A nanobody against an acyl carrier protein

The site on this acyl carrier protein from Pseudomonas fluorescens posed a problem of mixed chemistry. Its helices and adjoining loop placed charged and polar side chains among hydrophobic ones, so a binder had to cover nonpolar surface without stranding a charge away from water. All structures and binding outcomes here were predicted by computer, and none was measured.

Target sequence: MSGRGLMTRELIQKRVITVLGSHDKIPPEKLTLDSHFANDLGLNSLDVVEVMLAMEDEFGFEISDADAERLMCPSDIVQYIYDKEDIF

Starting nanobody: EVQLVESGGGLVQAGGSLRLSCAASGFTGPPLFMTWYRQAPGKEREWVAAILLAGSTEYADSVKGRFTISRDNSKNTVYLQMNSLKPEDTAVYYCNVLGRGPGVPLSDYWGQGTQVTVSS

Modelled complex:
């Protein structure tokens, strides 16, 4: 356990949105928890890889390629992180 | 300078309604994420509802169907319409805004809080 304790789902949501809202190619007026990275936000494959790397940096753990392929919108990422944080 | 001013709290009987407002000023662009939290005496602050710039909303299970969050981007103001109030809704309600101030990266800002008291 880090010195922080367990994160709430709402804190994870805020941190995920902060990372995404800081991304140059993501239009903030289209950013919702359910907006699809490719279909709704217009991100290409490289952009999605950059998003996943930014999430790894923000939260301090790796996201496998297989898992990353299932994370299509911000709420998918939030749930993934919540489940991973809950293990520890 | 960034300012958040909450208003609309008060005393109301159970079953009644209140509408909270939080006026945000001093941001360089529209706030990305606007949230209501609440804190009852002797308890931890808890999340209540949130609304994104794109308009999507999220609610805590304890308030779903009773509370409605909305925003007016022309006034940078977020509202919380609270219906069917219960004594357990008694708390200080806080506005939180994720946005950019002048020369500052995306950050959280907190209001001073507004008291809501629901009598049985």
């Amino acid at each position: 356990m880090s010195g922080r304790g367990l994160m709430t789902r709402e804190l994870i949501q805020k941190r995920v949105i902060t990372v995404l809202g800081s991304h140059d190619k993501i239009p903030p007026e289209k950013l919702t928890l359910d907006s699809h990275f490719a279909n709704d936000l217009g991100l290409n494959s490289l952009d999605v890889v950059e998003v996943m790397l930014a999430m790894e940096d923000e939260f301090g753990f790796e996201i496998s390629d297989a898992d990353a392929e299932r994370l299509m919108c911000p709420s998918d990422i939030v749930q993934y992180i919540y489940d991973k944080e809950d293990i520890f | 300078e960034v300012q958040l001013v909450e208003s609309g709290g008060g005393l109301v009987q159970a079953g009644g309604s209140l509408r909270l407002s939080c006026a945000a000023s001093g941001f360089t662009g529209p706030p990305l994420f606007m949230t209501w939290y609440r804190q009852a005496p002797g308890k931890e602050r808890e999340w209540v509802a949130a609304i994104l710039l794109a308009g999507s909303t999220e609610y805590a299970d304890s308030v779903k169907g009773r509370f409605t969050i909305s925003r007016d981007n022309s006034k940078n103001t977020v509202y919380l319409q609270m219906n069917s109030l219960k004594p357990e809704d008694t708390a200080v309600y806080y506005c939180n805004v994720l946005g950019r101030g002048p020369g500052v990266p995306l950050s959280d800002y907190w209001g001073q809080g507004t008291q809501v008291t629901v009598s049985s």

Numbering runs sequentially along each chain. Mutations were always in the binder, and each variant was compared with the parent sequence, the best design up to that point.

Relative to the parent sequence, L52H+D108G made a far poorer predicted binder. Binder L52 in CDR2 had rested against target T32, and D108 in CDR3 had formed a salt bridge with target K14. The variant found no reliable pose, and either change could have been responsible.

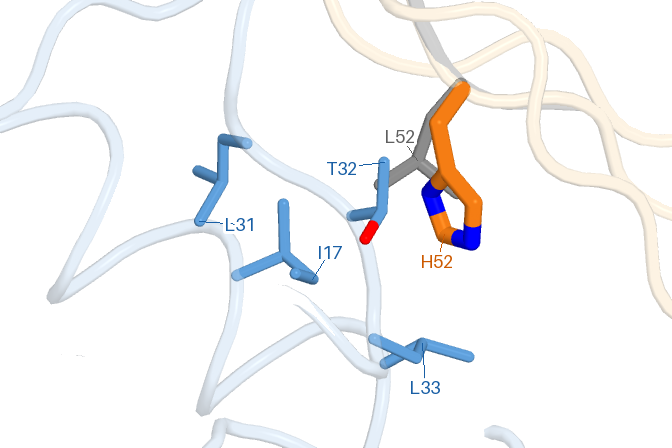
L52H overlaid on the parent pose near target I17, L31, T32 and L33, with the old side chain gray, the new one orange and target residues blue. Here and below, any dashes link polar atoms that lie close in one sampled model; only those that persist from model to model count as bonds in the text.

For T35I+E58F, the predicted verdict was stabilizing. In CDR1, T35 had lacked a lasting contact, whereas I35 lay against target K14, as binder F33 now did too. In CDR2, phenylalanine replaced glutamate against target L33. Nonpolar groups plausibly suited both the lysine's hydrocarbon stem and the leucine, though neither mutation was tested alone. Both were carried forward.

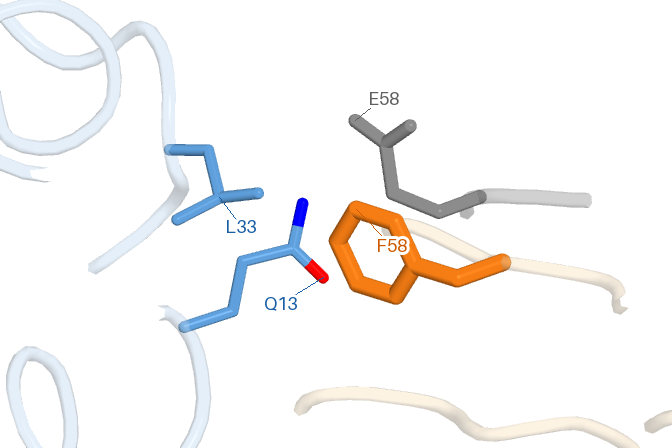
E58F with target Q13 and L33.

The L98V change seemed to help predicted binding. Both side chains at this CDR3 position touched target T18, while binder L32 lost contact with target P28 and L31. The contacts did not explain the gain, although a β-branched residue may have suited the local backbone. V98 joined the parent sequence.

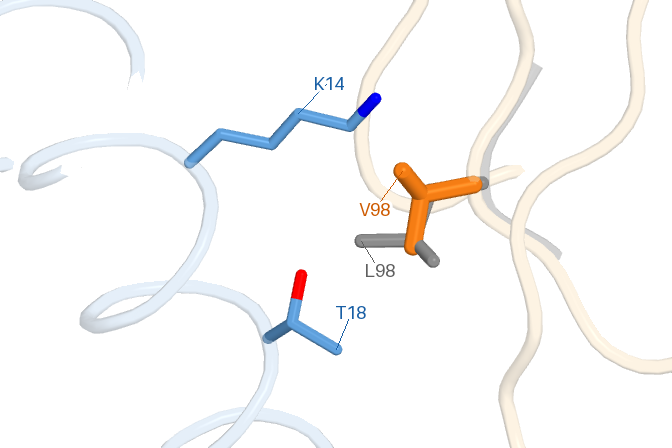
L98V with target K14 and T18.

D108S was computed to be a large loss. Serine was too short and lacked the charge to reproduce the salt bridge to target K14, and no dependable pose emerged. This single mutation suggested that the ion pair anchored the complex.

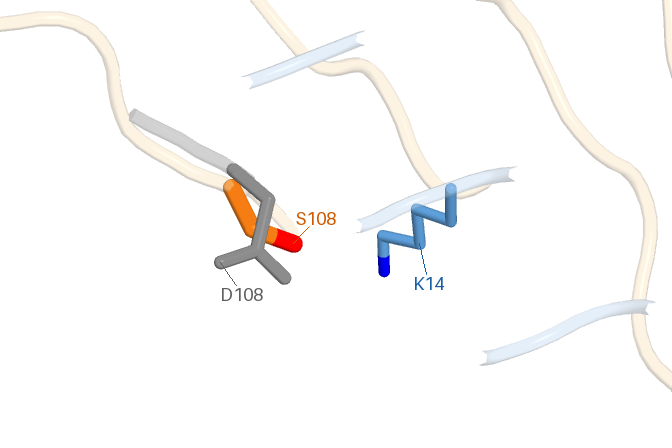
D108S overlaid on the parent pose near target K14.

Introducing F58L left predicted binding about the same. Leucine covered target L33 as phenylalanine had, and binder S56 picked up contact with target T32. An aromatic ring was apparently optional here, but the parent sequence kept F58.

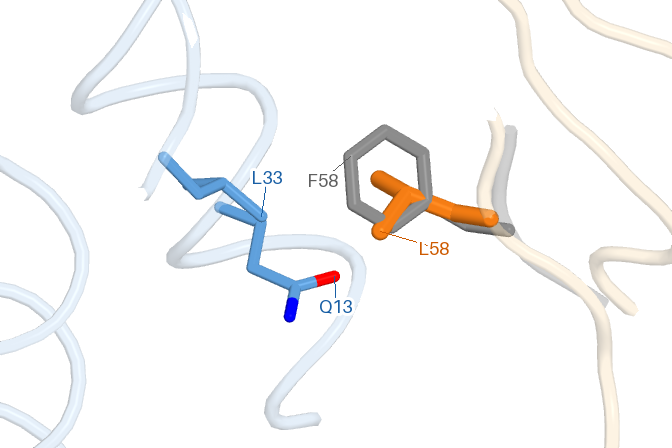
F58L with target Q13 and L33.

Between the parent sequence and N96E+D108W, the better predicted binder was the parent. In CDR3, N96 had hydrogen-bonded to target K14, and E96 now formed a salt bridge with it. W108 gave up the original ion pair, spread over target K14, R15 and T18, and hydrogen-bonded to T18. The relocated acid may have helped preserve a pose, but the new contacts evidently did not repay what was lost.

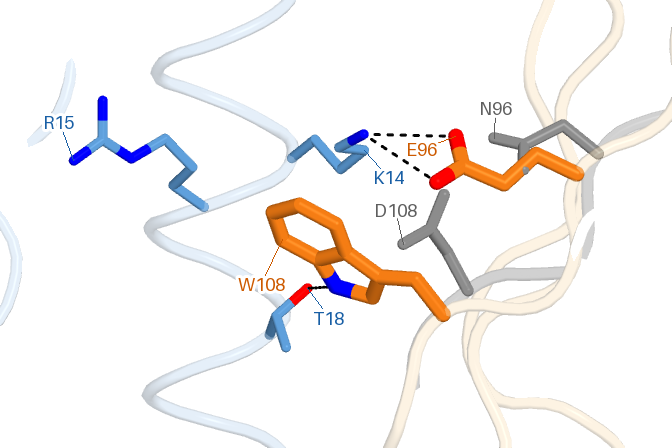
N96E+D108W with target K14, R15 and T18.

F58V+R100T made a poorer predicted binder than the parent sequence. V58 only grazed target Q13 and L33, and T100 in CDR3 lost the arginine's hydrogen bond to the backbone of target G21. Valine probably lacked the reach of phenylalanine or leucine, though the two effects were not separated.

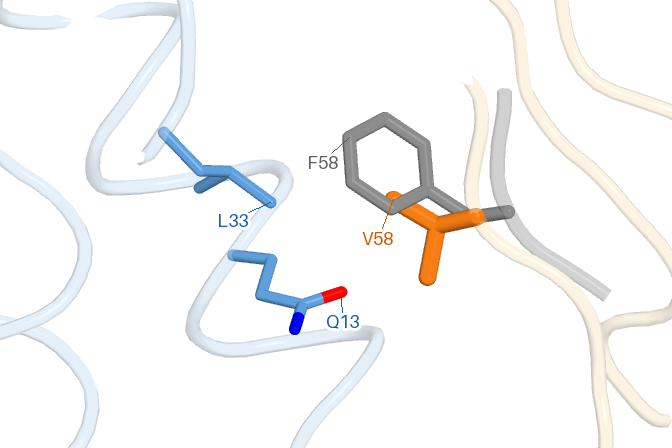
F58V with target Q13 and L33.

The modelled verdict on L32Y was strongly destabilizing. Binder L32 in CDR1 had sat against target I17, and with tyrosine the complex had no reliable pose. The larger ring and its hydroxyl may have fitted poorly where two aliphatic side chains had met.

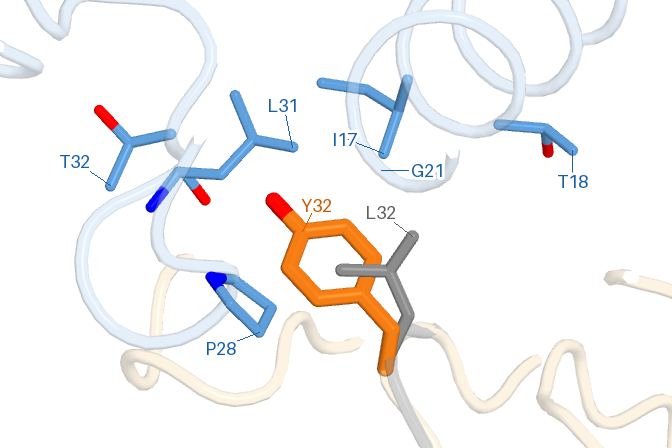
L32Y overlaid on the parent pose near target I17, T18, G21, P28, L31 and T32.

The L53F+L106I change seemed to hurt predicted binding badly. F53 in CDR2 kept the leucine's contacts with target P28 and E29, while I106 in CDR3 retained target G21 but lost T18. Binder L32 shifted from target I17 to P28, and the R100 hydrogen bond disappeared. Despite some new contacts elsewhere, the altered shapes seemed to disturb the wider fit.

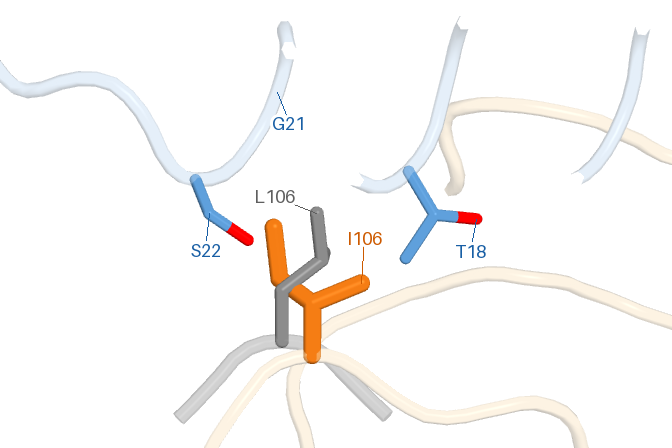
L106I with target T18, G21 and S22.

D108G alone came out as a large predicted loss. Glycine left no side chain to pair with target K14, and no convincing pose formed. Its similarity to the serine result pointed to the missing carboxylate, and suggested that D108G could have accounted for the earlier L52H+D108G outcome.

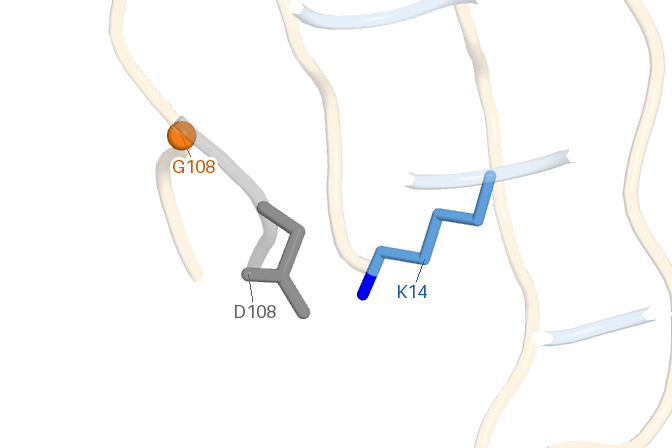
D108G with target K14.

Introducing V98I left expected binding essentially intact. Isoleucine kept the contact with target T18 and also reached K14, without evident benefit. Both β-branched residues thus served here, consistent with branching mattering more than size. V98 stayed.

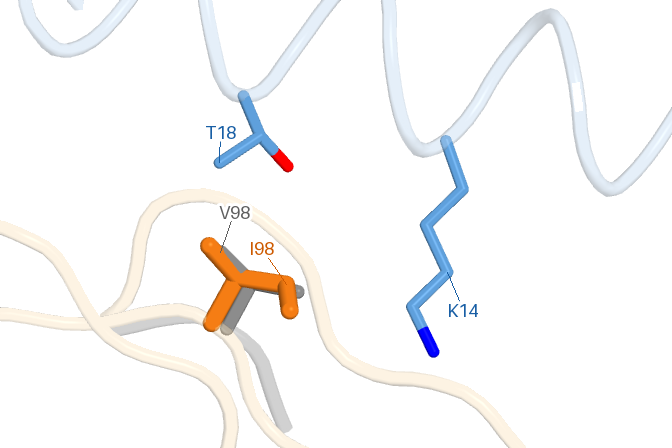
V98I with target K14 and T18.

Of the parent sequence and the L53I variant, the parent was by far the better predicted binder. Leucine had lain across target P28 and E29, but isoleucine touched only P28. Moving the branch toward the backbone apparently spoiled the fit, even with size and hydrophobicity conserved.

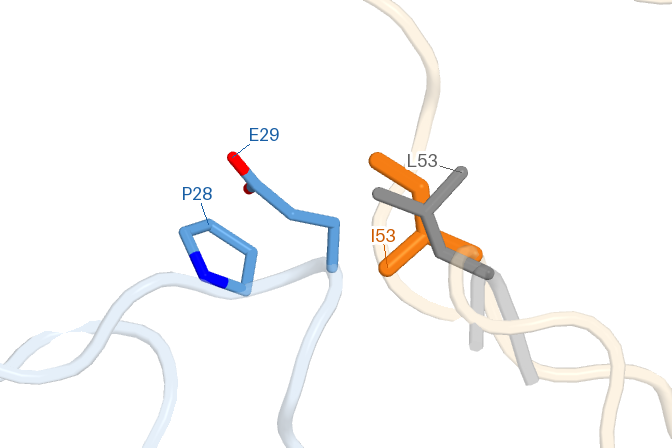
L53I with target P28 and E29.

Relative to the parent sequence, L52V made a much poorer predicted binder. Binder L52 had only brushed target I17, L31 and T32, and valine no longer reached I17. Such light contacts hardly explained so large a loss; leucine may also have supported the shape of CDR2.

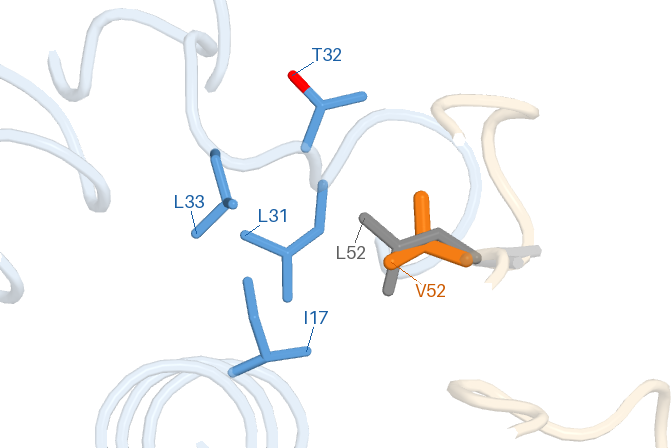
L52V with target I17, L31, T32 and L33.

For L106P, the computed verdict was sharply destabilizing. Leucine had covered target T18 and G21, whereas proline met S22 instead, and the R100 hydrogen bond vanished. Glycine leaves an open patch on a helix, and leucine probably filled it in a way that the short, rigid proline could not.

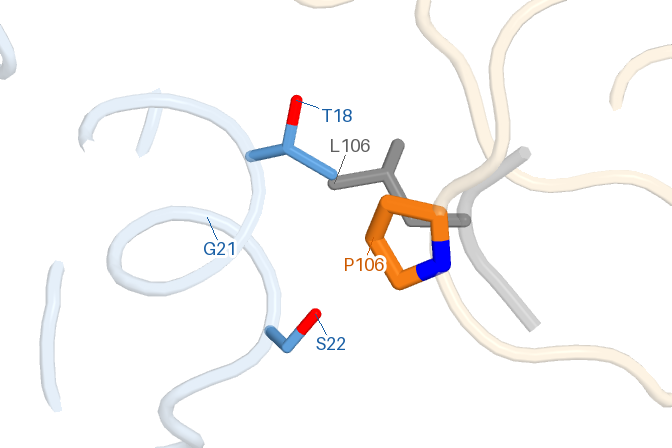
L106P with target T18, G21 and S22.

The F33Y change appeared to help predicted binding. This CDR1 ring stayed against target K14 and I17, and tyrosine added a hydrogen bond to target Q13. Binder L32 regained target P28 and L31, and L52 settled against target I17. The hydroxyl probably found a polar partner without sacrificing nonpolar packing. Y33 was carried forward.

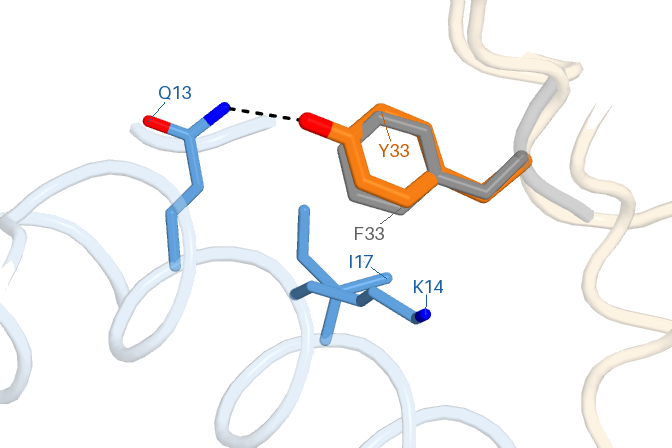
F33Y with target Q13, K14 and I17.

R100P was predicted to be about neutral. Proline gave up the hydrogen bond to the backbone of target G21 and made no persistent contact. That bond therefore seemed dispensable, making it a less likely cause of the losses with F58V+R100T, L53F+L106I and L106P. The parent sequence retained R100.

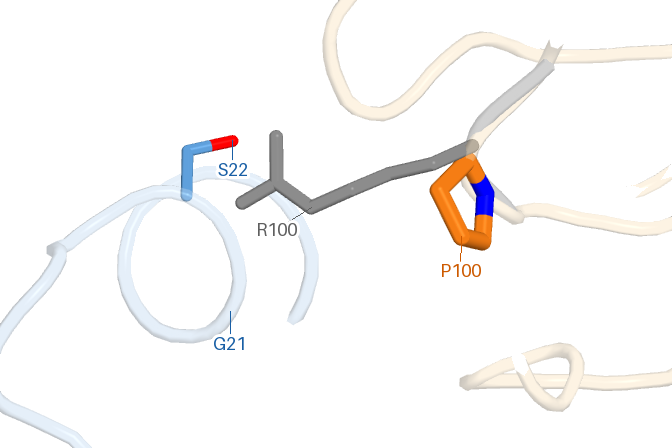
R100P with target G21 and S22.

Introducing L53E+D108N greatly lowered predicted binding, and no reliable pose remained. Glutamate put a negative charge where leucine had touched target P28 and the acidic E29, while asparagine removed the charge that paired with target K14. Either repulsion or the missing salt bridge could have been responsible.

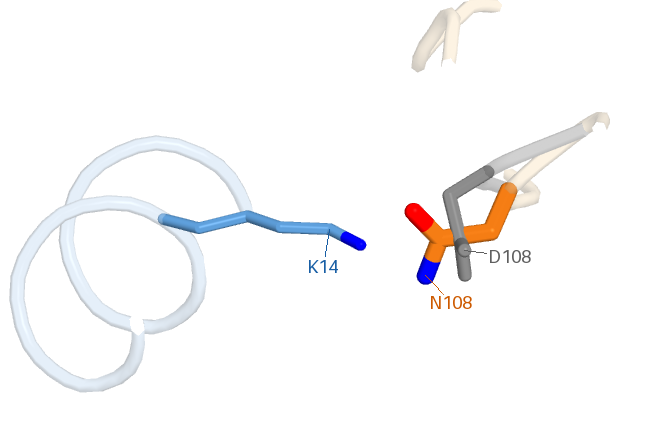
D108N overlaid on the parent pose near target K14.

Between the parent sequence and Y33S+L53K, the predictions strongly favored the parent. Serine removed the ring that had covered target K14 and I17 and carried a hydroxyl out to Q13. Lysine replaced the leucine against target P28 and E29, and although it might have paired with E29, the variant had no credible pose. The two mutations could not be judged separately.

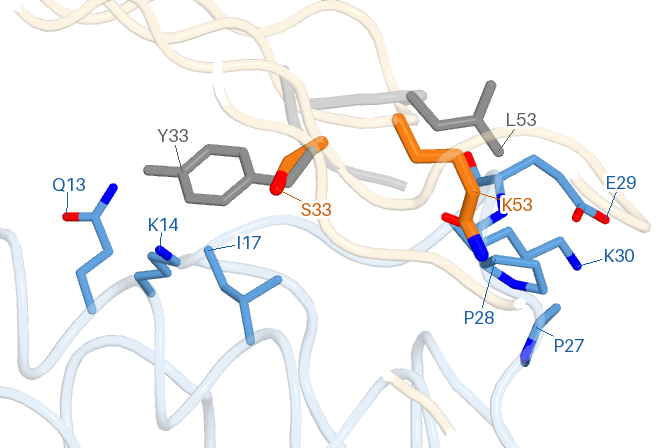
Y33S+L53K overlaid on the parent pose near target Q13, K14, I17, P27, P28, E29 and K30.

The best design overall carried F33Y+T35I+E58F+L98V. It was predicted to bind far better than the starting nanobody, with a confidently modelled interface.

Final nanobody: EVQLVESGGGLVQAGGSLRLSCAASGFTGPPLYMIWYRQAPGKEREWVAAILLAGSTFYADSVKGRFTISRDNSKNTVYLQMNSLKPEDTAVYYCNVVGRGPGVPLSDYWGQGTQVTVSS

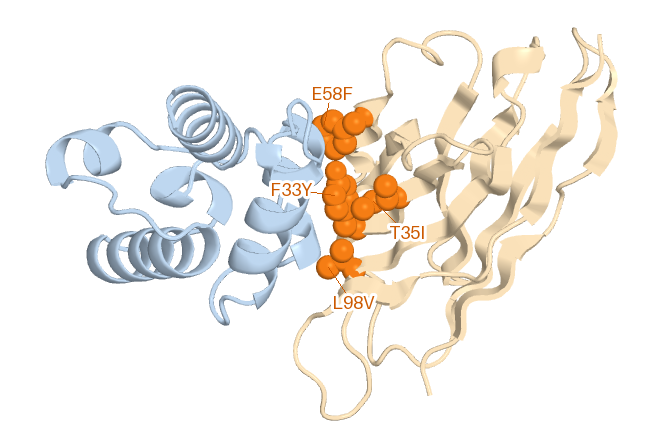
The final complex, with the target pale blue, the binder pale orange and side chains that differ from the start as orange spheres.

The predictions favored a binder organized around target K14. Binder D108 supplied the counter-charge and N96 a hydrogen bond, while Y33, I35 and V98 packed around the lysine. Every replacement of D108 came with a predicted loss, even when an acid was supplied at position 96. Tyrosine was preferred at binder position 33, where it also reached target Q13, and valine or isoleucine at 98, against target T18.

Around this center, the predictions favored four binder leucines: L32 against target I17, P28 and L31; L52 against target I17 and T32; L53 against target P28 and E29; and L106 against target T18 and G21. Binder position 58 accepted phenylalanine or leucine over target L33, and position 100 appeared tolerant. The changes to avoid, on these predictions, were removing the acid at 108 and reshaping those leucines, even with similar hydrophobic residues.